Engineer: The target is a DUF3135 domain-containing protein from Ramlibacter, and the site lies mostly along its helices. The binder is an antibody Fv, numbered sequentially along each chain.

Target: MDRMHPDVRARYRVLQQEADFALWRAREGNHEMRSRLQAALRNEGPAPADPELQELRRLEADAEAKYRELRDFLRAEFERVPVA

Starting design: VH: EVKLEESGGGLVQPGGSMKLSCAASGFTFSDYDMNWVRQSPEKGLEWVAEIGPKSKGSAIYYAESVKERFTILRDDSKSSVYLQMNSLRAEDTGIYYCSREDDQPGPGSLFRMDVWGAGTTVTVSS VL: DIQMTQSPTSLSASVGETVTITCRTSENVGIFLTWYQQKQGKSPQVLVYNIYRLEDGVPSRFSGSGSGTQYSLKINSLQPEDFGTYYCQHDLLFPITFGGGTKLEIK

Structure prediction before any mutation:
């Protein structure tokens, strides 16, 4: 649906790309941590350290924040009907 | 226990009016977006309207098919959301659910209709 | 409006089988993709939200995946209680829209 003003669509595209990338990073980190945990259970390497698990949580929080920014932007661009 | 309970449905003629109510309990109602969603065999689940919390300006949104005919209202003092339906048409027939949407800022509170009522049936028939 | 196309519209499967339900979207919906389960005579219930996150109490045999315009719900080792209708939904842009549903029947 292309009823969006071109400037708004351009900003939307940037916000969406940034959020999608942040999500991809978080999911790649999650896959890596799960793989390392499985290997550690088989005595094939060290378990993830606490700072690494904290970094994964930070990546997840960053992705969440970027998607909230995207959704807030899109909702601000929609017309509102005042509460009667 | 978090609970939503709809009421006010029934049989109505085309062109008539009806008001649905949704009473909430077990949570801080004033913090949540509230939605009406309807369901029919022909269209499945169809979002109808949303009203936001006061902290977000009580923003209101409607599906195009109901805009100018339906009015969503909330009363935080009664923990209730309402749907006033005017100029009803046969295609408005269905089960009407209210739902709460968790979109508050914070970890793990992303955007889902996590609580639904059991629904109230609206039949618009000649 | 973002169109949500589910496939298949219906399917039958036996207990113990693995099934996958697909949701295609007309635009990228990002993380704003939720799966609901609706048992006959009941209201929809959240199953998976944010593409892959299980709602509390949902068994681990359910999983979600996807990105961009294609998303999937996978059910491993079907159980008798899994029959019902499954819906995808986006909440990125107004209007909020749902998929047409997938009716899962278990023999």
């Amino acid at each position: 649906m292309d009823r969006m003003h071109p400037d708004v669509r351009a900003r939307y595209r940037v916000l969406q790309q940034e959020a999608d990338f942040a999500l991809w990073r978080a999911r790649e980190g999650n896959h890596e941590m799960r793989s390392r945990l499985q290997a550690a259970l088989r005595n094939e390497g060290p378990a993830p350290a606490d700072p690494e698990l904290q970094e994964l949580r930070r990546l997840e929080a960053d992705a969440e924040a970027k998607y909230r920014e995207l959704r807030d932007f899109l909702r601000a661009e929609f017309e509102r009907v005042p509460v009667a | 226990e978090v609970k939503l309970e709809e009421s006010g449905g029934g049989l109505v003629q085309p062109g008539g009016s009806m008001k649905l109510s949704c009473a909430a309990s077990g949570f801080t109602f004033s913090d949540y977006d509230m939605n009406w969603v309807r369901q029919s065999p022909e269209k499945g689940l169809e979002w109808v309207a949303e009203i936001g919390p006061k902290s977000k300006g009580s923003a209101i949104y409607y599906a195009e098919s109901v805009k100018e005919r339906f009015t969503i209202l909330r009363d935080d003092s009664k923990s209730s959301v309402y749907l006033q339906m005017n100029s009803l048409r046969a295609e408005d027939t269905g089960i009407y659910y209210c739902s709460r949407e968790d979109d508050q800022p914070g970890p793990g509170s992303l955007f889902r209709m996590d609580v639904w009522g059991a629904g109230t049936t609206v039949t618009v028939s000649s | 409006d973002i169109q949500m196309t589910q496939s298949p519209t219906s399917l039958s499967a036996s207990v113990g089988e693995t099934v996958t339900i697909t949701c295609r979207t007309s635009e990228n919906v990002g993380i704003f993709l939720t799966w609901y389960q609706q048992k006959q005579g009941k209201s929809p219930q959240v199953l998976v939200y944010n593409i892959y996150r299980l709602e509390d109490g949902v068994p681990s045999r359910f999983s979600g995946s996807g990105s961009g315009t294609q998303y999937s719900l996978k059910i491993n080792s079907l159980q008798p209680e899994d029959f019902g209708t499954y819906y995808c939904q986006h909440d990125l842009l107004f209007p909020i829209t749902f998929g047409g549903g997938t009716k899962l029947e278990i023999k």

How do they meet?

Analyst: Every structure and outcome here is a model's prediction, untested by experiment. Acidic binder residues form salt bridges with target Arg71 and Arg75, and the third VH loop lies against target Glu64 and Arg68. The VL loops cover a hydrophobic stretch that includes target Leu23, Tyr67, Leu70 and Leu74.

Engineer: The first step puts leucine in place of VH Pro107, methionine in place of VH Phe111 and aspartate in place of VL Ile31. What happens?

Analyst: It ranks far worse, so the start remains the working design. Pro107 only grazes target Glu64, but Phe111 rests against target Arg68 and Arg71, and Ile31 against target Leu23 and Tyr67. The variant has no reliable pose. A charge on that hydrophobic patch may be costly, though the three substitutions cannot be judged separately.

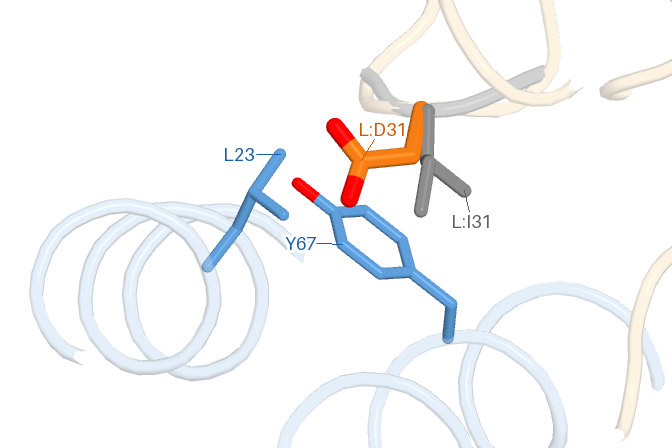
Aspartate (orange) in place of VL Ile31 (gray), laid onto the earlier pose, with target Leu23 and Tyr67 in blue. Throughout, dashed lines are the polar contacts of just the one model drawn; some don't hold up in repeat predictions, and the text doesn't count them.

Engineer: What about tyrosine in place of VH Gly106?

Analyst: That ranks worse. Both residues merely brush target Glu64, and VH Lys67 gains a salt bridge to target Glu79, so the contacts do not explain the decline. The loop may need glycine's flexibility.

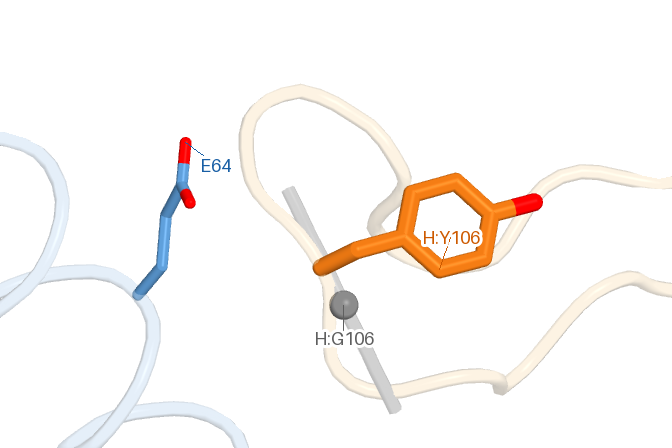
Tyrosine in place of VH Gly106, with target Glu64.

Engineer: And valine in place of VH Ile51, glutamate in place of VH Asp103 and glycine in place of VL Asp91, together?

Analyst: They are predicted to improve binding, and all three enter the working design. VH position 51 has no stable target contact either way. Glu103 keeps the salt bridge to target Arg71 but loses a backbone hydrogen bond to target Arg68. Gly91 gives up salt bridges to target Arg71 and Arg75, keeping a backbone hydrogen bond to the first and adding one to the second.

The pose shifts, bringing VL Asn50 to target Glu64 and VL Arg53 to target Glu60, while VH Glu101 loses its salt bridge and VH Phe111 its packing. No single substitution can take the credit.

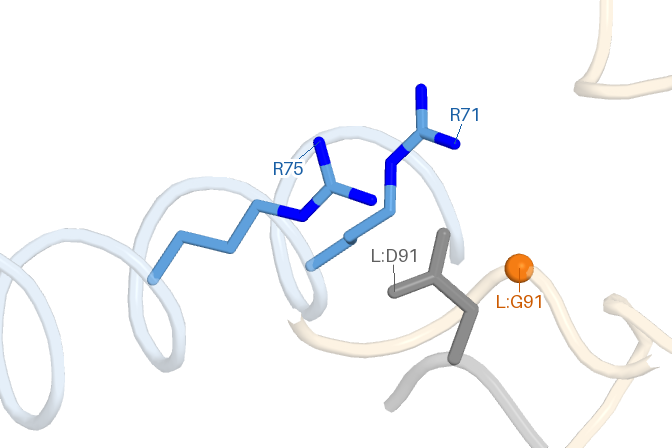
Glycine in place of VL Asp91, with target Arg71 and Arg75.

Engineer: How does valine in place of VL Leu92 fare?

Analyst: It ranks far worse. Leucine nestles against target Arg71 and Leu74 and makes a backbone hydrogen bond to target Arg75. With valine, the binder cannot be placed with confidence. The shorter, beta-branched side chain probably fails to fill that space.

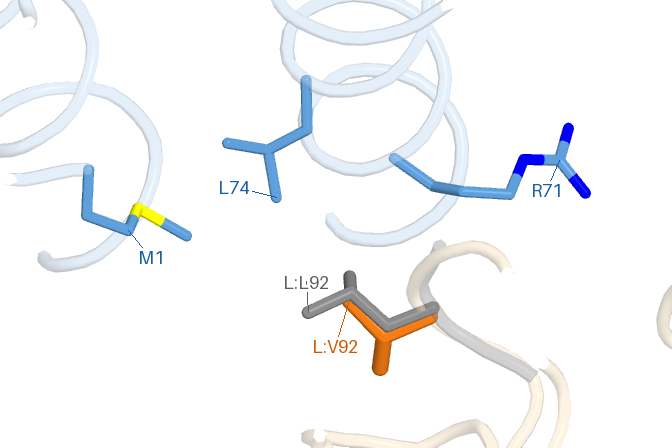
Valine in place of VL Leu92, with target Met1, Arg71 and Leu74.

Engineer: And asparagine in place of VL Ile31?

Analyst: It is predicted to impair binding severely. Isoleucine covers target Leu23 and Tyr67, whereas asparagine leaves no dependable pose. This suggests that the patch needs a nonpolar partner, which also fits the earlier aspartate variant.

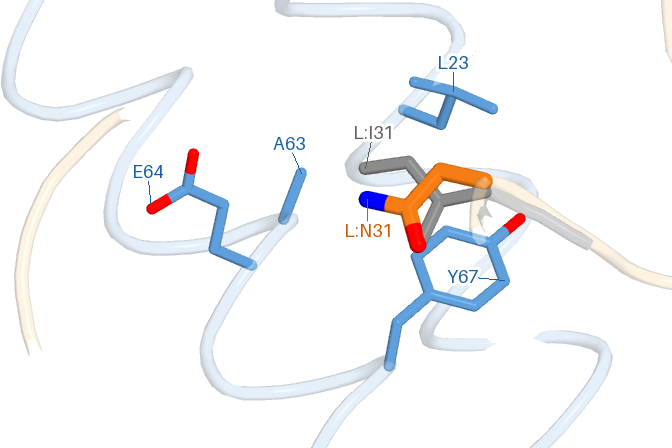
Asparagine in place of VL Ile31, with target Leu23, Ala63, Glu64 and Tyr67.

Engineer: What does arginine in place of VH Gly108 do?

Analyst: The ranking hardly moves, and glycine stays. Glycine has no persistent contact here, and arginine only skims target Glu64 without forming a salt bridge.

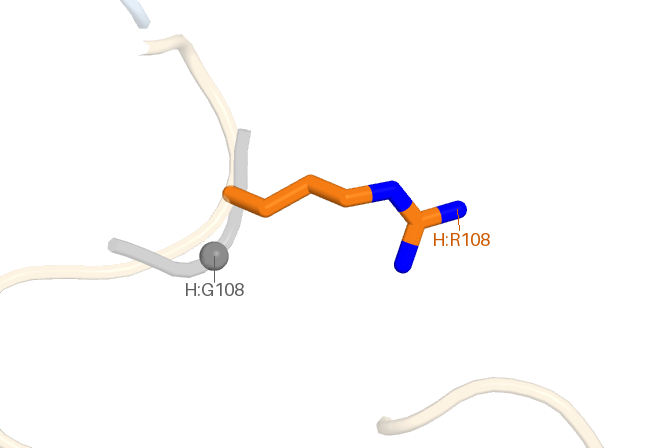
Arginine in place of VH Gly108, with no target residue near enough to draw.

Engineer: How about leucine in place of VL Phe94?

Analyst: This step ranks worse. Phenylalanine lies against target Arg75 and Glu79, with a backbone hydrogen bond to the latter. Leucine touches target Arg75 and Phe78 in a shifted pose. New polar contacts appear elsewhere, but VL Gly91 loses its bond to target Arg75 and VL Leu92 its packing against target Arg71. The ring may help seat the whole loop.

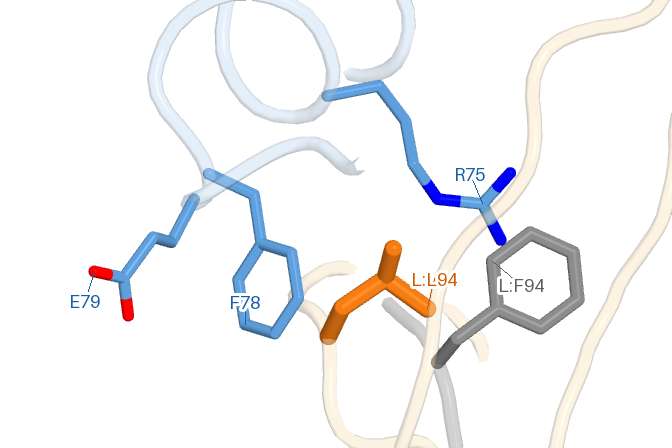
Leucine in place of VL Phe94, with target Arg75, Phe78 and Glu79.

Engineer: What comes of phenylalanine in place of VH Glu103?

Analyst: Binding is predicted to suffer. The salt bridge to target Arg71 disappears, and the ring finds no lasting contact to replace it. VL Arg53 also lets go of target Glu60.

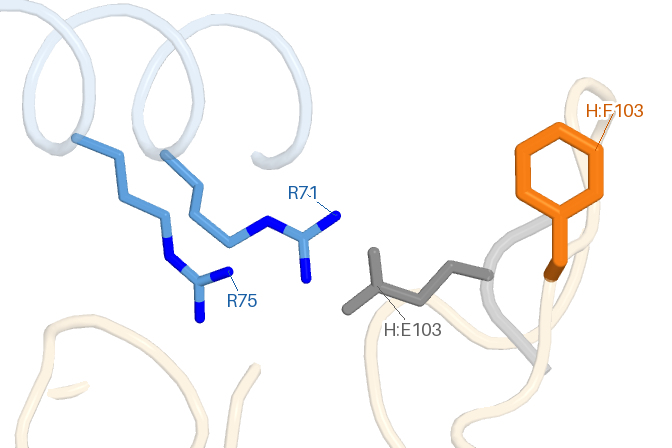
Phenylalanine in place of VH Glu103, with target Arg71 and Arg75.

Engineer: And methionine in place of VL Phe32?

Analyst: It ranks worse. Methionine still meets target Tyr67 and Arg71, but the pose moves. Despite new VH salt bridges, VL Tyr52 loses its packing against target Arg27, and VH Lys56 approaches the like charge of target Arg71. A flat, rigid ring may fix the orientation better than a flexible chain.

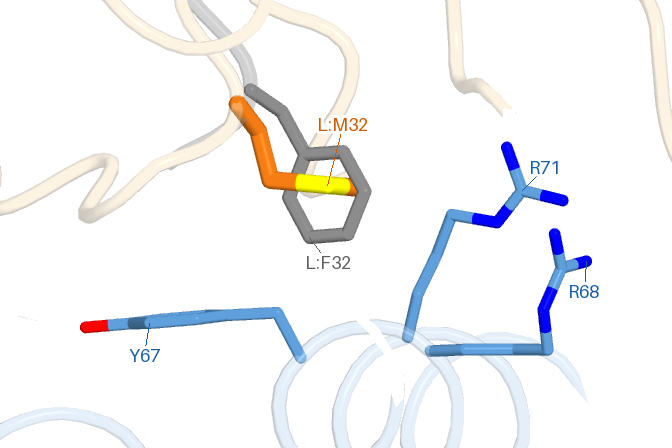
Methionine in place of VL Phe32, with target Tyr67, Arg68 and Arg71.

Engineer: What about isoleucine in place of VH Glu103?

Analyst: That is predicted to impair binding. Isoleucine makes a backbone hydrogen bond to target Arg68 but cannot keep the salt bridge to target Arg71. As with phenylalanine, the missing charge is the likely cost.

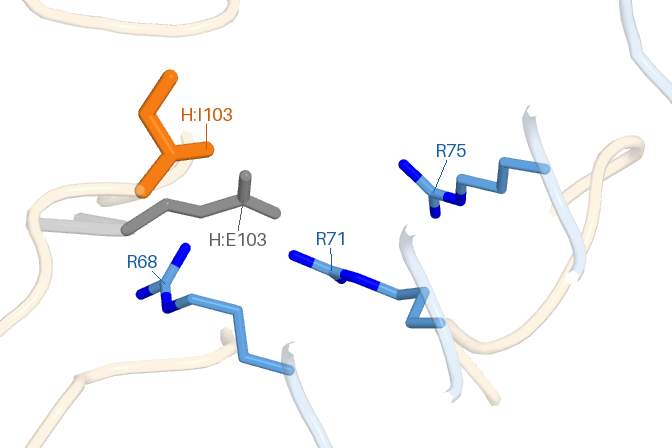
Isoleucine in place of VH Glu103, with target Arg68, Arg71 and Arg75.

Engineer: And histidine in place of VH Phe111?

Analyst: It ranks about the same and is not kept. In the working design, phenylalanine only grazes target Arg71. Histidine leans on that arginine and hydrogen-bonds to it, so added contact does not always bring a gain.

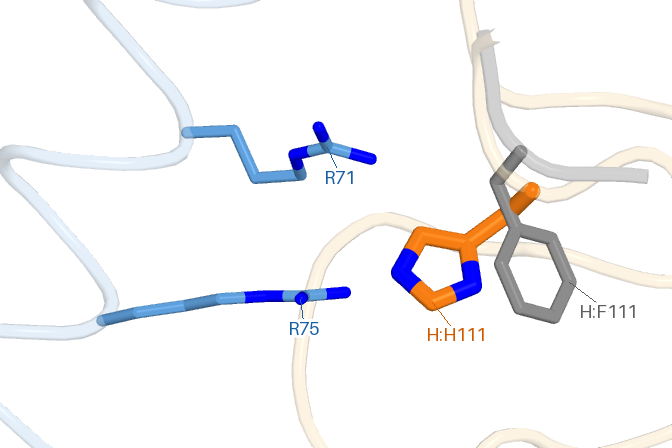
Histidine in place of VH Phe111, with target Arg71 and Arg75.

Engineer: How does serine in place of VL Phe94 compare?

Analyst: It ranks worse. Serine scarcely reaches target Arg75 and loses the contacts with target Glu79. VL Gly91 and Leu92 shed the same contacts as with leucine here, supporting the idea that the ring steadies this loop.

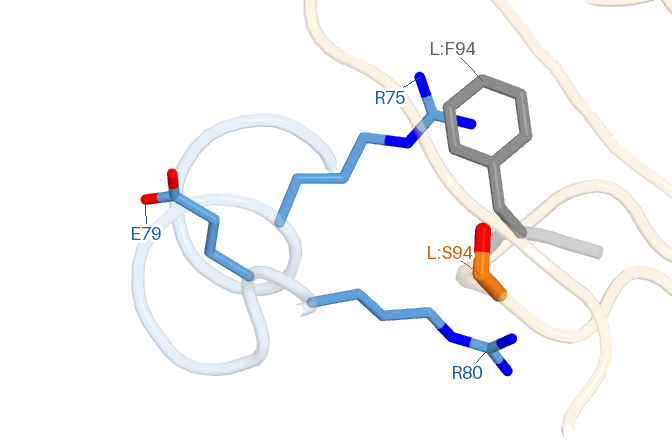
Serine in place of VL Phe94, with target Arg75, Glu79 and Arg80.

Engineer: What about phenylalanine in place of VL Leu93?

Analyst: The prediction is impaired binding. Leucine sits against target Leu74 and Arg75, while phenylalanine reaches target Met1, Tyr12 and Leu74. The pose shifts, adding VH salt bridges but removing contacts made by VL Asn50, Tyr52 and Arg53. The extra bulk may push the binder into a less favorable position.

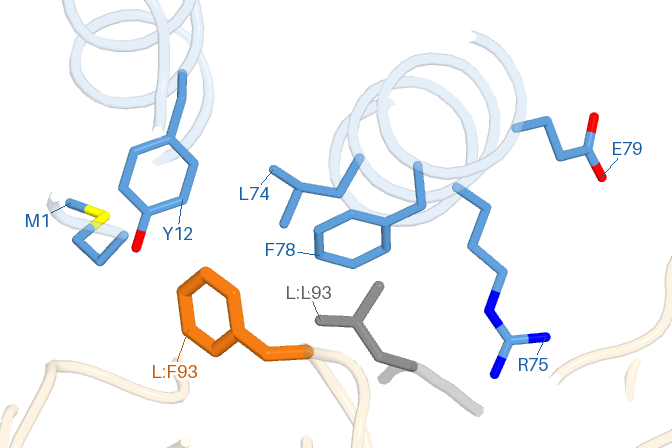
Phenylalanine in place of VL Leu93, with target Met1, Tyr12, Leu74 and Arg75.

Engineer: And valine in place of VL Ile51?

Analyst: That ranks worse. Isoleucine lightly touches target Leu23 and Arg27, and valine holds no regular contact. Its VL neighbors Asn50, Tyr52 and Arg53 all lose contacts, so isoleucine may matter mainly by positioning the loop.

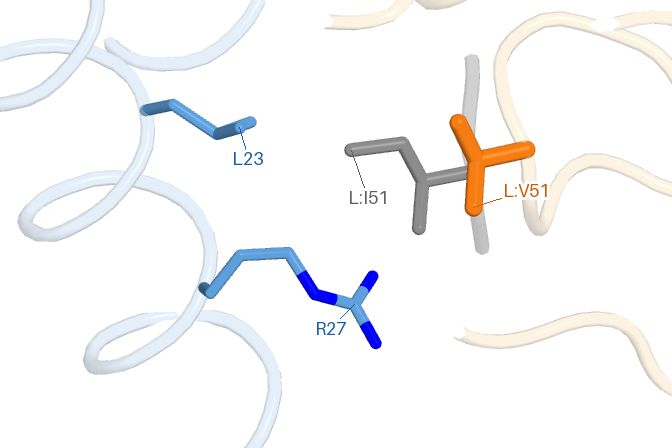
Valine in place of VL Ile51, with target Leu23 and Arg27.

Engineer: What happens with aspartate in place of VH Glu103?

Analyst: It ranks better, and the working design returns to its original residue here. Glutamate bridges only to target Arg71. Aspartate bridges to both target Arg68 and Arg71, and both it and VH Gln104 make backbone hydrogen bonds to that Arg68, although VL Gly91 loses its bond to target Arg71. The shorter acid seems to fit the arginine pair better. The earlier triple substitution therefore probably owes its gain to one or both of its other changes.

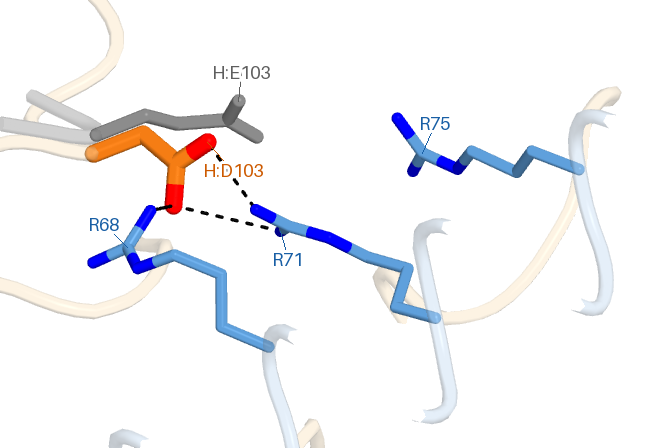
Aspartate in place of VH Glu103, with target Arg68, Arg71 and Arg75.

Engineer: And asparagine in place of VH Asp103?

Analyst: It is predicted to impair binding, so aspartate stays. The backbone bond survives, and VH Ser109 gains a hydrogen bond to target Arg68, but both salt bridges become ordinary hydrogen bonds. Since the two side chains have nearly the same shape, this points to the charge.

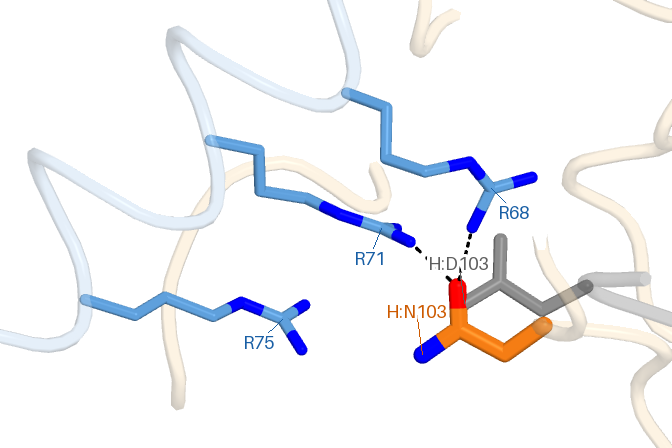
Asparagine in place of VH Asp103, with target Arg68, Arg71 and Arg75.

Engineer: What about histidine in place of VL Gly30?

Analyst: This ranks better and joins the working design. Glycine just brushes target Tyr67. Histidine fits against target Tyr12, Gln16, Tyr67 and Leu70, and hydrogen-bonds to that Tyr12. A polar ring seems to suit this partly polar, partly hydrophobic surface, outweighing the contacts lost from VL Tyr52 to target Asn30 and from VL Gly66 to target Arg27.

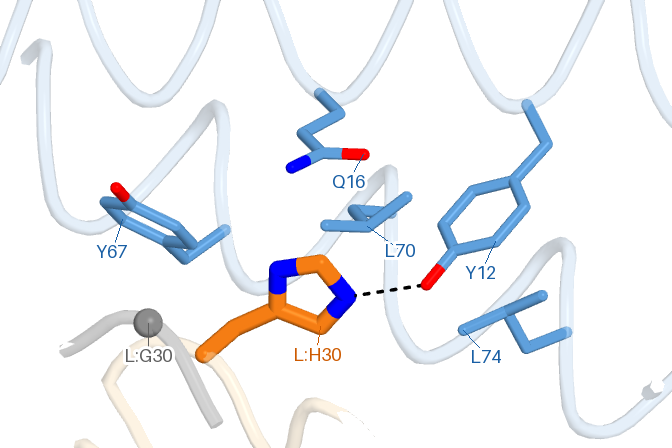
Histidine in place of VL Gly30, with target Tyr12, Gln16, Tyr67, Leu70 and Leu74.

Engineer: Which design is best overall?

Analyst: The one carrying valine in place of VH Ile51, glycine in place of VL Asp91 and histidine in place of VL Gly30. It ranks far better than the start, and its interface is predicted with confidence.

Final design: VH: EVKLEESGGGLVQPGGSMKLSCAASGFTFSDYDMNWVRQSPEKGLEWVAEVGPKSKGSAIYYAESVKERFTILRDDSKSSVYLQMNSLRAEDTGIYYCSREDDQPGPGSLFRMDVWGAGTTVTVSS VL: DIQMTQSPTSLSASVGETVTITCRTSENVHIFLTWYQQKQGKSPQVLVYNIYRLEDGVPSRFSGSGSGTQYSLKINSLQPEDFGTYYCQHGLLFPITFGGGTKLEIK

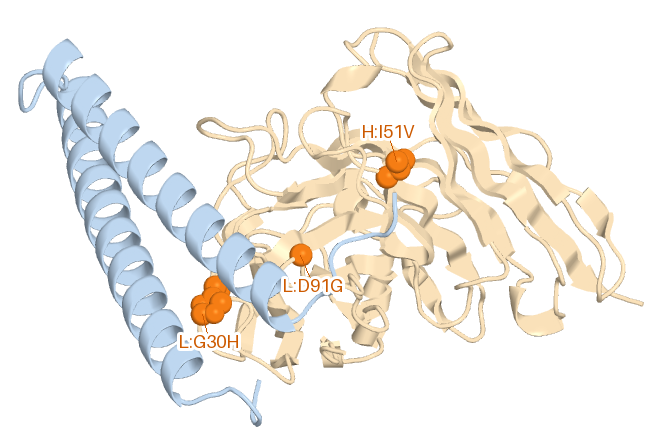
The whole final complex, with the target pale blue, the binder pale orange and side chains that differ from the start as orange spheres.

Engineer: So what does this target want from a binder?

Analyst: The predictions favor a short acid at VH 103, facing target Arg68 and Arg71, alongside a closely fitted VL surface. In the first VL loop, that means histidine at 30 for target Tyr12, nonpolar isoleucine at 31 for target Leu23 and Tyr67, and an aromatic ring at 32. In the third, it means leucines at 92 and 93 around target Leu74, and phenylalanine at 94 against target Arg75 and Glu79. VL Gly91 and VH Val51 are supported only as a pair.

The predictions disfavor polar residues at VL 31, neutral ones at VH 103, shortening VL 51 or 92, losing the rings at VL 32 or 94, and adding rings at VL 93 or VH 106. Several lower-ranked variants gain VH salt bridges while losing VL contacts, so the predictions favor preserving the VL fit over collecting charge pairs.